# Designing a minibinder against DNA polymerase III subunit chi

The target was bacterial DNA polymerase III subunit chi.

Target sequence: MSDITFYVLPTASQHERYVFTCKLIEKAYRTGVFCYVLTDDNAQSQRIDDLLWTFRAGSFIPHQIYVGEAPAIPQVLIGTLPPPKDWQNTVLNLSSNCTTANRVLEILDNSEATKATGRQRYRQYKDAGHELTTHKM

Starting binder sequence: GEEEEKAEEKLRRVLPRFVRELKRRLKASGFDEDDVEEYVELLGDRFAEWLKRSKRFEKMSDREADRLVNERVELLVAALQ

Predicted structure:
Amino acid sequence: MSDITFYVLPTASQHERYVFTCKLIEKAYRTGVFCYVLTDDNAQSQRIDDLLWTFRAGSFIPHQIYVGEAPAIPQVLIGTLPPPKDWQNTVLNLSSNCTTANRVLEILDNSEATKATGRQRYRQYKDAGHELTTHKM
Amino acid sequence: GEEEEKAEEKLRRVLPRFVRELKRRLKASGFDEDDVEEYVELLGDRFAEWLKRSKRFEKMSDREADRLVNERVELLVAALQ
Repeated sequence: MSDITFYVLPTASQHERYVFTCKLIEKAYRTGVFCYVLTDDNAQSQRIDDLLWTFRAGSFIPHQIYVGEAPAIPQVLIGTLPPPKDWQNTVLNLSSNCTTANRVLEILDNSEATKATGRQRYRQYKDAGHELTTHKM
Repeated sequence: GEEEEKAEEKLRRVLPRFVRELKRRLKASGFDEDDVEEYVELLGDRFAEWLKRSKRFEKMSDREADRLVNERVELLVAALQ
């Protein structure tokens, strides 16, 4: 059973969705939590990787694209593969698929495609008995 | 230009300070020498990459850069413990 939190953004902007994702990553990082960002493909992973370098001045957050070998340092990981063992506390889900972790953060923008897949995942989580919370931003 | 030369000078000064402070703090926290060398190398590489990409770092005063280094080293050492 996971704690699933949906953040529903008023914007249809993918860029703003990814900036919000980076802000959540930073919030977690400041408490000592290194998030895993689950993506659908390498292009999506690369955009998050690039944005984390620059989304806020003064925000140094070590991160790397995960391709199957867990790093020796605690850093944020971004990838299409399931998170490695020590990165299963908090997963930010940008992918089309449901996932499990102690906490799952679902970040939805207001685009029709993102809303449609988000509704499907919400139902799947609910049917599976997970704890669901929704924040309209 | 003069702005680019100042930014390059800050990079040459700030990165070694980050590496030195990180190493000092890790040793003081009781990490063994091999772990210290590995963490300093890996985190130093990530910090250098961040410095190269950060637009706002080029505008920071030396004092602001030093505070950033101290703050980030403290956070990283705590996270490694």

All structures and binding outcomes described here were computed predictions, not measurements.

## Around the target's Ile73 and Pro74

The first trial put tyrosine in place of the binder's Leu80, on helix 4, and predicted engagement with the target was greatly enhanced. The starting design had no well-defined binding position, whereas Tyr80 lay against the target's Phe34 and Pro74 and hydrogen-bonded to the Pro74 backbone. A ring tipped with a hydroxyl can cover nonpolar surface while making a directional bond, which plausibly anchored the helix. This variant became the parent, the design on which further substitutions were made.

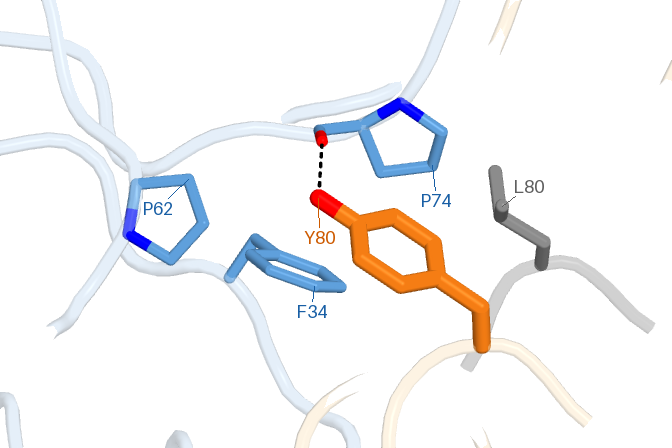
Tyrosine in place of Leu80 beside Phe34, Pro62 and Pro74, with the old side chain gray, the new one orange and these target residues blue. Here and below, any dashes link polar atoms that lie close in one sampled model; only those that persist from model to model count as bonds in the text.

A variant with leucine in place of Phe18 on helix 1 and lysine in place of Arg56 on helix 3 was expected to bind far more weakly than the parent. Phe18 had made no consistent target contact, and Arg56 had only grazed the target's Ala57 and Gly58, yet the variant could not be placed reliably. Those contacts did not explain the loss, although Phe18 may have supported the binder's own fold. Neither substitution was kept.

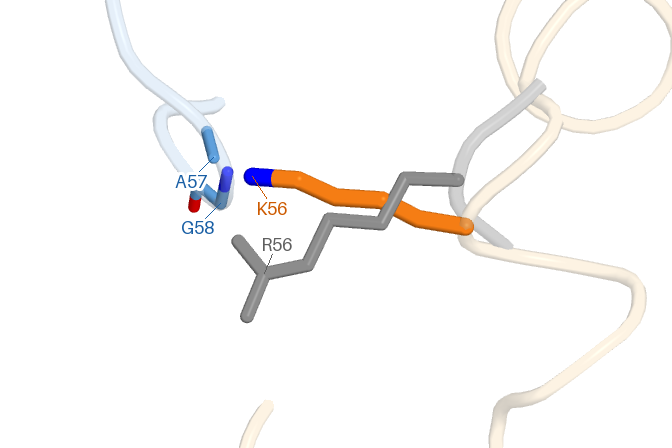
Lysine in place of Arg56, superimposed on the parent's pose near the target's Ala57 and Gly58.

On helix 2, the forecast for leucine in place of Tyr39, arginine in place of Leu43 and lysine in place of Arg53 was much weaker binding. In the parent, Tyr39 and Leu43 had met the target's Ile73, Leu43 had also covered its Pro62, and Arg53 had paired with its Asp50. No convincing complex emerged, and the parent stood. Bringing a charge into the nonpolar site at position 43 was a plausible cause, though it was not tested alone.

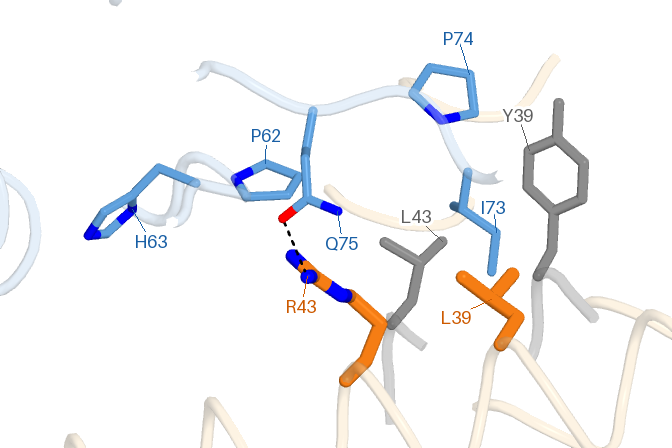
Arginine in place of Leu43 and leucine in place of Tyr39, with the target's Pro62, His63, Ile73, Pro74 and Gln75.

Relative to the parent, phenylalanine in place of Tyr39 weakened the modelled association. Both rings rested on the target's Ile73, so the contacts offered no clear reason. The side chains differ only by a hydroxyl, which may have suited a partly exposed position beside this loop. Tyrosine was retained.

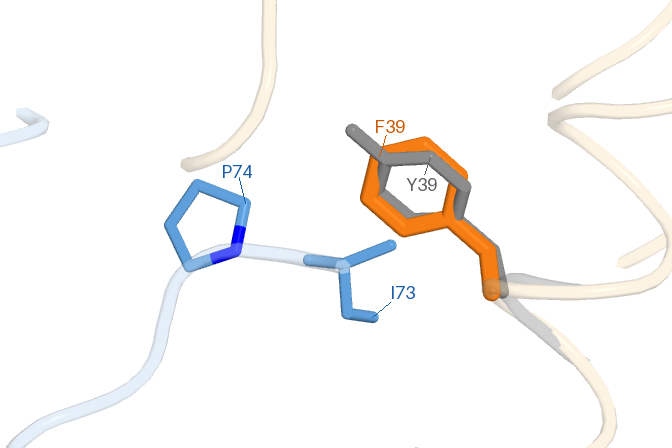
Phenylalanine in place of Tyr39, beside the target's Ile73 and Pro74.

Phenylalanine in place of Tyr80 rendered the binder much less potent in predicted binding. The ring still met the target's Pro74 but lost the backbone hydrogen bond and the contact with Phe34. Nearby, the binder's Leu76 and Ala79 parted from the target's Phe60 and Tyr29, respectively, although Arg46 on helix 2 gained hydrogen bonds. The hydroxyl therefore seemed to help seat helix 4, and Tyr80 stayed.

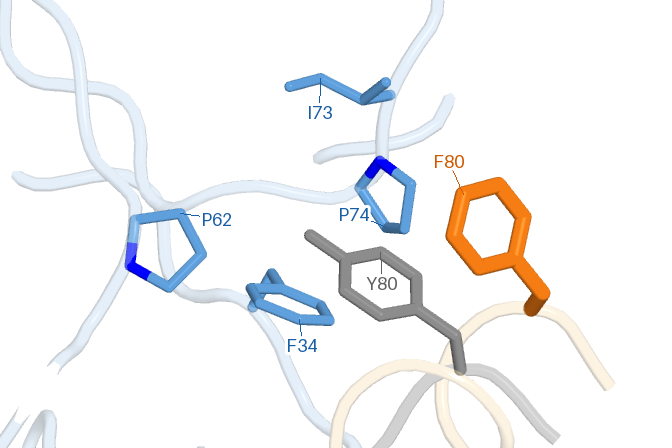
Phenylalanine in place of Tyr80, with the target's Phe34, Pro62, Ile73 and Pro74.

Applied to helix 2, phenylalanine in place of Leu43 was predicted to be highly detrimental to binding. Leucine had spanned the target's Pro62 and Ile73, whereas phenylalanine reached only Pro62. The larger, rigid ring probably fitted poorly between these loop residues. New contacts from the binder's Arg46 and Arg72 did not compensate, and the substitution was dropped.

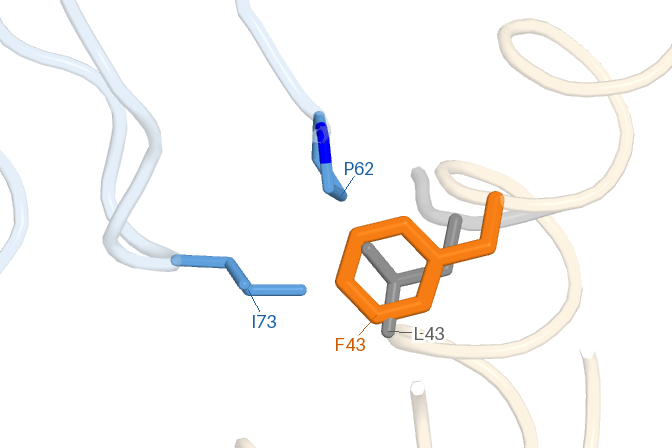
Phenylalanine in place of Leu43, near the target's Pro62 and Ile73.

When the binder took on valine in place of Tyr39, serine in place of Arg53 and histidine in place of Tyr80, its predicted engagement was severely impaired. The variant had no dependable binding position. Smaller side chains had replaced those that met the target's Ile73, Asp50 and Pro74, so several supports may have failed together. No single substitution could be blamed, and none was carried forward.

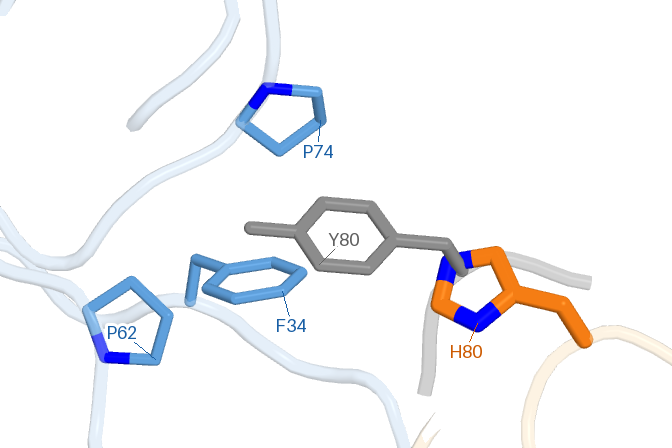
Histidine in place of Tyr80, overlaid on the parent's pose with the target's Phe34, Pro62 and Pro74.

## Around the target's Tyr29 and Phe60

The variant with phenylalanine in place of Leu75, on helix 4, was expected to bind much more weakly than the parent. Leucine had only brushed the target's Tyr29, while phenylalanine pressed against both Tyr29 and Arg30. Added contact did not explain a loss, but a bulky ring against this target helix may have disturbed the fit elsewhere. Leu75 remained.

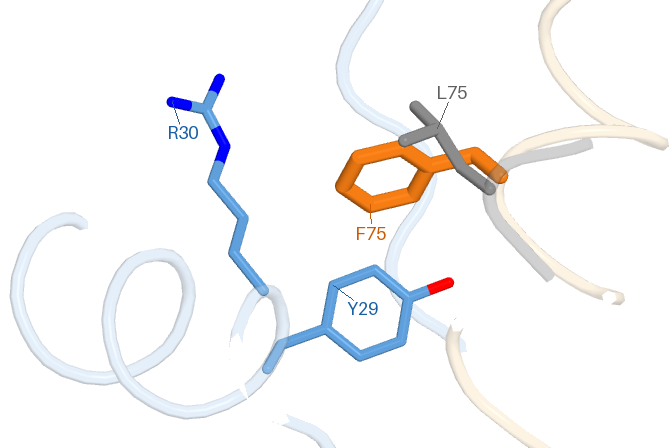
Phenylalanine in place of Leu75, beside the target's Tyr29 and Arg30.

The prediction for glutamine in place of Arg46 together with phenylalanine in place of Trp50, both on helix 2, was stronger binding. Gln46 preserved arginine's contact with the target's Phe60 and its hydrogen bond to the His63 backbone, while adding packing against Trp53 and Pro62 and a hydrogen bond to Gln75. The binder's Phe50 covered the target's Trp53, Gly58, Ser59 and Phe60 as tryptophan had, but without the bond to the Ser59 backbone. The shorter, neutral amide may have suited this enclosed site, although the contributions were not separated. Both substitutions entered the parent.

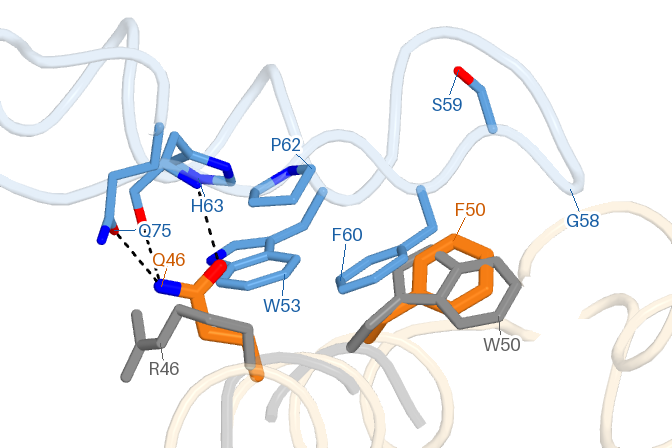
Glutamine in place of Arg46 and phenylalanine in place of Trp50, with target residues including Trp53, Phe60, Pro62, His63 and Gln75.

Relative to this new parent, valine in place of Ala79 on helix 4 strengthened the computed association. Both side chains lay against the target's Tyr29 and Phe34, but valine's extra methyl groups probably filled the space beside those rings more completely. The binder's Leu75 also settled against Tyr29. Val79 was carried forward.

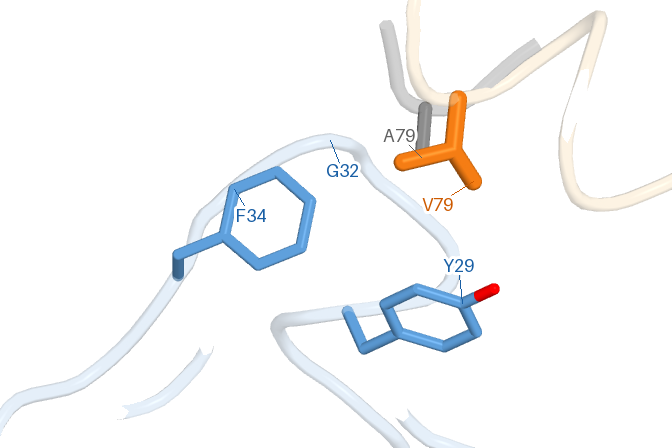
Valine in place of Ala79, with the target's Tyr29, Gly32 and Phe34.

Phenylalanine in place of Leu76, on the same helix, made the design a far less potent binder in the prediction. Leucine had rested on the target's Phe60 and Pro62, whereas phenylalanine left both and only skimmed Tyr29. As at position 43, a site that accommodated leucine apparently could not take an aromatic ring. The parent was unchanged.

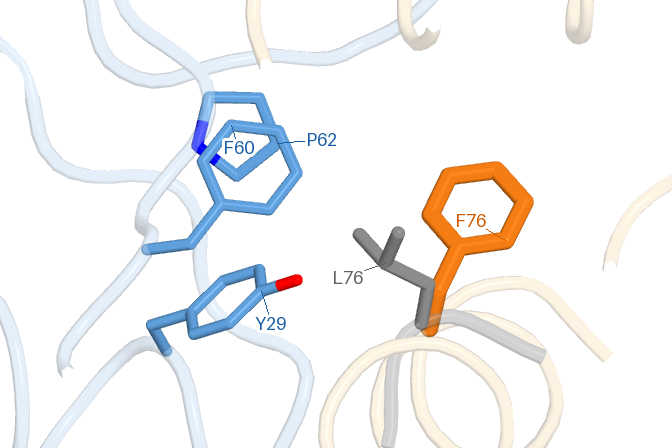
Phenylalanine in place of Leu76, with the target's Tyr29, Phe60 and Pro62.

Isoleucine in place of the binder's Leu75 was predicted to be roughly neutral for binding. It kept the contact with the target's Tyr29 and added Arg30. Phenylalanine had touched the same residues in an earlier parent and fared badly, suggesting that size and shape mattered more here than reaching Arg30. Leucine was kept.

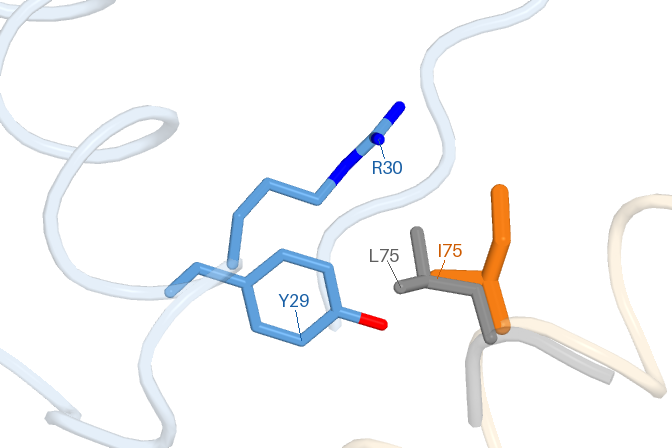
Isoleucine in place of Leu75, beside the target's Tyr29 and Arg30.

When helix 2 took on leucine in place of Tyr39, isoleucine in place of Leu43 and aspartate in place of Gln46, modelled engagement was greatly impaired. No reliable arrangement of the complex remained. The original residues had covered the target's Ile73 and Pro62, with glutamine also bonding to His63 and Gln75. Aspartate is shorter, is costly to bury and lacks a side-chain hydrogen-bond donor, but altered packing at the other positions could also have contributed. The variant was discarded.

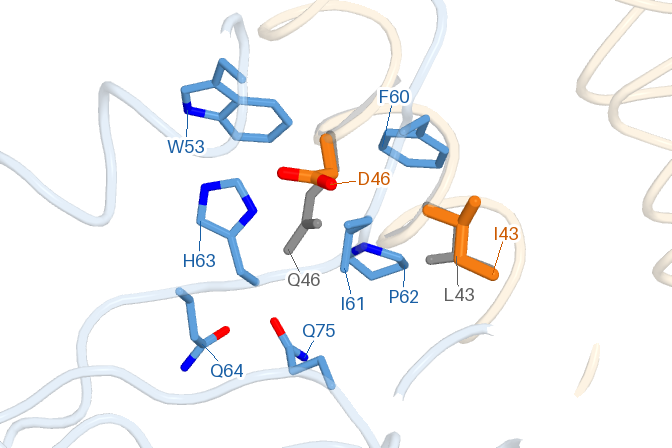
Aspartate in place of Gln46 and isoleucine in place of Leu43, superimposed on the parent's pose near the target's Trp53, Phe60, Pro62, His63 and Gln75.

## The target's Gly58 loop and the interface margins

With asparagine in place of Arg72 and arginine in place of Ala78, both on helix 4, the binder was expected to bind more tightly than the parent. Arg72 had bonded to the target's Gly58 backbone but lay near its positively charged Arg30. Asn72 removed that pairing of like charges and bonded to the backbones of both Gly58 and Phe60. The binder's Arg78 reached the backbone of the target's Arg30, where alanine had made no lasting contact. Reduced repulsion and new hydrogen bonds could each have helped, and the substitutions were adopted together.

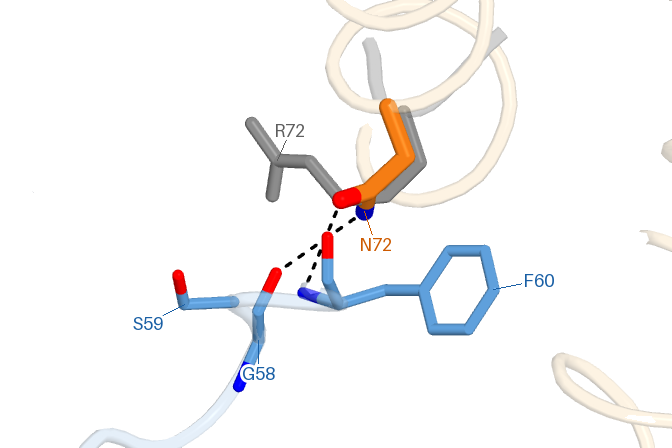
Asparagine in place of Arg72, beside the target's Gly58, Ser59 and Phe60.

The forecast for lysine in place of Arg53, on helix 2, was essentially unchanged binding. Either residue formed a salt bridge with the target's Asp50 and lay along its Trp53, so a positive charge on a long side chain seemed sufficient. This also made lysine an unlikely cause of the loss in the third trial. The parent kept arginine.

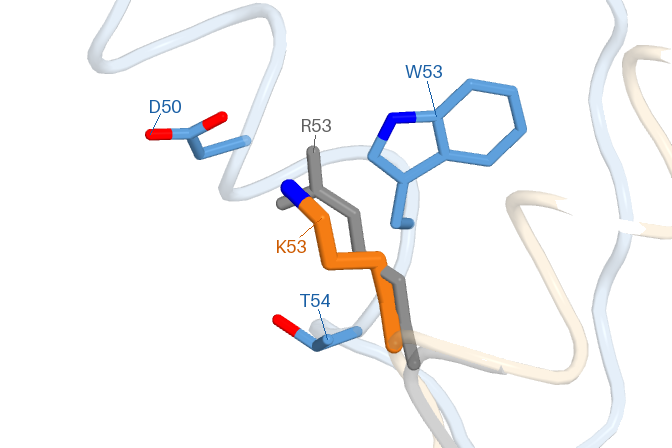
Lysine in place of Arg53, with the target's Asp50, Trp53 and Thr54.

Relative to the parent, valine in place of Leu42, lysine in place of Glu49 and alanine in place of Arg56 together strengthened the predicted association. On helix 2, Val42 still met the target's Ile73 and Lys49 its Trp53, while Ala56 on helix 3 retained only a faint contact with the target's Ala57. The binder's Tyr39 gained contact with the target's Pro74. These modest shifts gave no clear explanation, though reversing the charge at position 49 may have suited the region around the target's Asp50. All were carried forward.

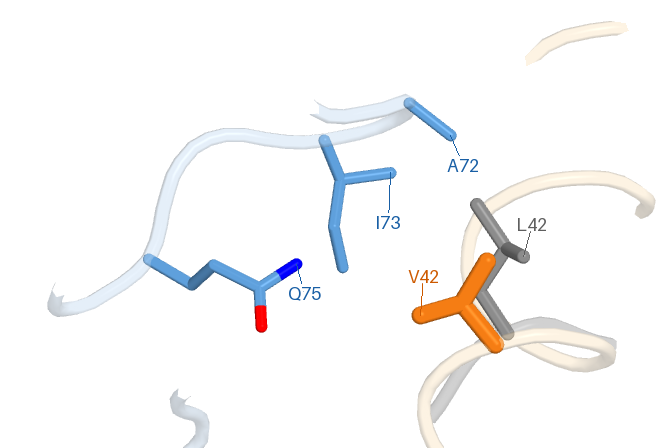
Valine in place of Leu42, with the target's Ala72, Ile73 and Gln75.

Methionine in place of Ala56, combined with tyrosine in place of Asn72, left the binder less potent in computed binding. Both new side chains leaned on the target's Gly58. Tyr72 kept the hydrogen bond to that residue but exchanged the bond to the target's Phe60 backbone for packing, and the binder's Leu68 lost its contact with Gly58. The added bulk may have crowded this loop, and neither substitution was retained.

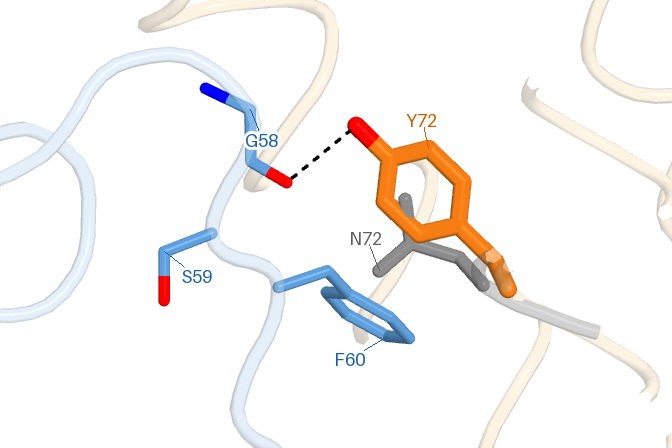
Tyrosine in place of Asn72, beside the target's Gly58, Ser59 and Phe60.

Applied to the same parent, alanine in place of Val42 was predicted to be about neutral for binding. Alanine still touched the target's Ile73, as valine and leucine had, suggesting that this helix 2 position needed little bulk. Valine stayed.

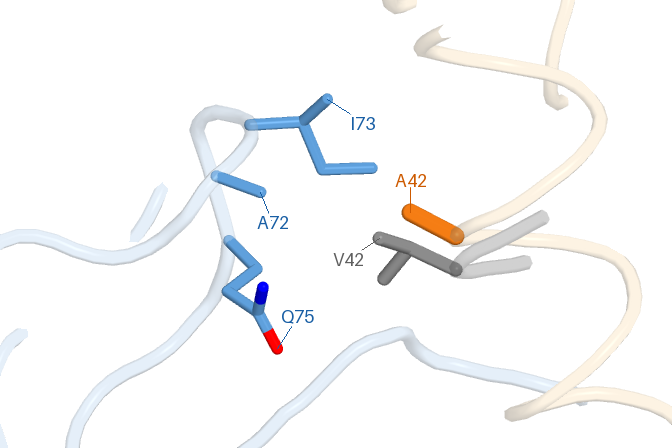
Alanine in place of Val42, with the target's Ala72, Ile73 and Gln75.

When the binder took on serine in place of Phe47 on helix 2 and phenylalanine in place of Leu68 on helix 4, its predicted engagement was impaired. The positions still met the target's Phe60 and Gly58, respectively, but elsewhere Leu43 parted from the target's Phe60 and Tyr39 from its Pro74. A small polar serine may have given poorer support than a ring, or Phe68 may have shifted the fit. The parent was retained.

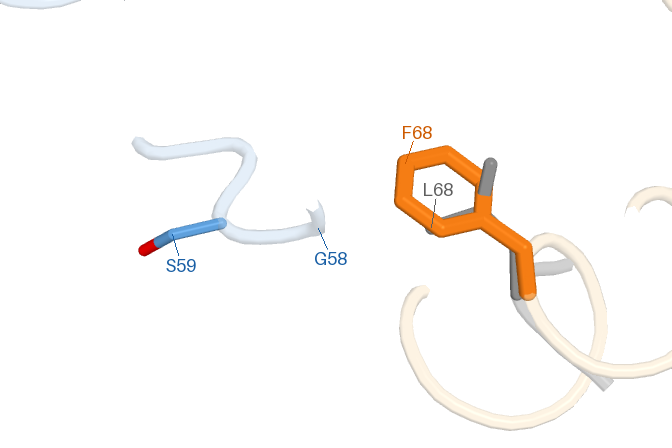
Phenylalanine in place of Leu68, near the target's Gly58 and Ser59.

## The interface as a whole

The best design carried Val42, Gln46, Lys49, Phe50, Ala56, Asn72, Arg78, Val79 and Tyr80. It had a well-defined modelled interface and was predicted to bind far better than the starting design.

Final binder sequence: GEEEEKAEEKLRRVLPRFVRELKRRLKASGFDEDDVEEYVEVLGDQFAKFLKRSKAFEKMSDREADRLVNENVELLVRVYQ

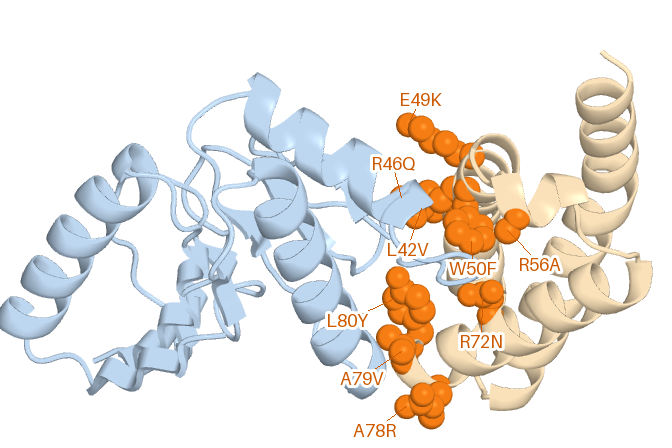
The final complex, with the target pale blue, the binder pale orange and side chains that differ from the start shown as orange spheres.

The predictions favored a binder whose helices 2 and 4 covered the target's nonpolar side chains while hydrogen-bonding to its backbone. On helix 4, the clearest preferences were tyrosine at 80 for the target's Phe34 and Pro74, valine at 79 against its Tyr29 and Phe34, and leucine at 76 against its Phe60 and Pro62. A neutral amide at 72 and arginine at 78, both bonding to target backbone, were favored as a pair.

On helix 2, the predictions favored tyrosine at 39 and leucine at 43 beside the target's Ile73, with glutamine at 46 and phenylalanine at 50 jointly covering its Trp53 and Phe60. Position 53 accepted arginine or lysine opposite the target's Asp50, and position 42 accepted a small aliphatic residue. Lys49 and Ala56 were favored only as part of a group with Val42.

The changes to avoid, by these predictions, were phenylalanine at binder positions 43, 75 or 76 and removal of the hydroxyl at 39 or 80. Arginine at 43, aspartate at 46, serine at 47 and added bulk beside the target's Gly58 also appeared unfavorable, though they were tried only in combinations.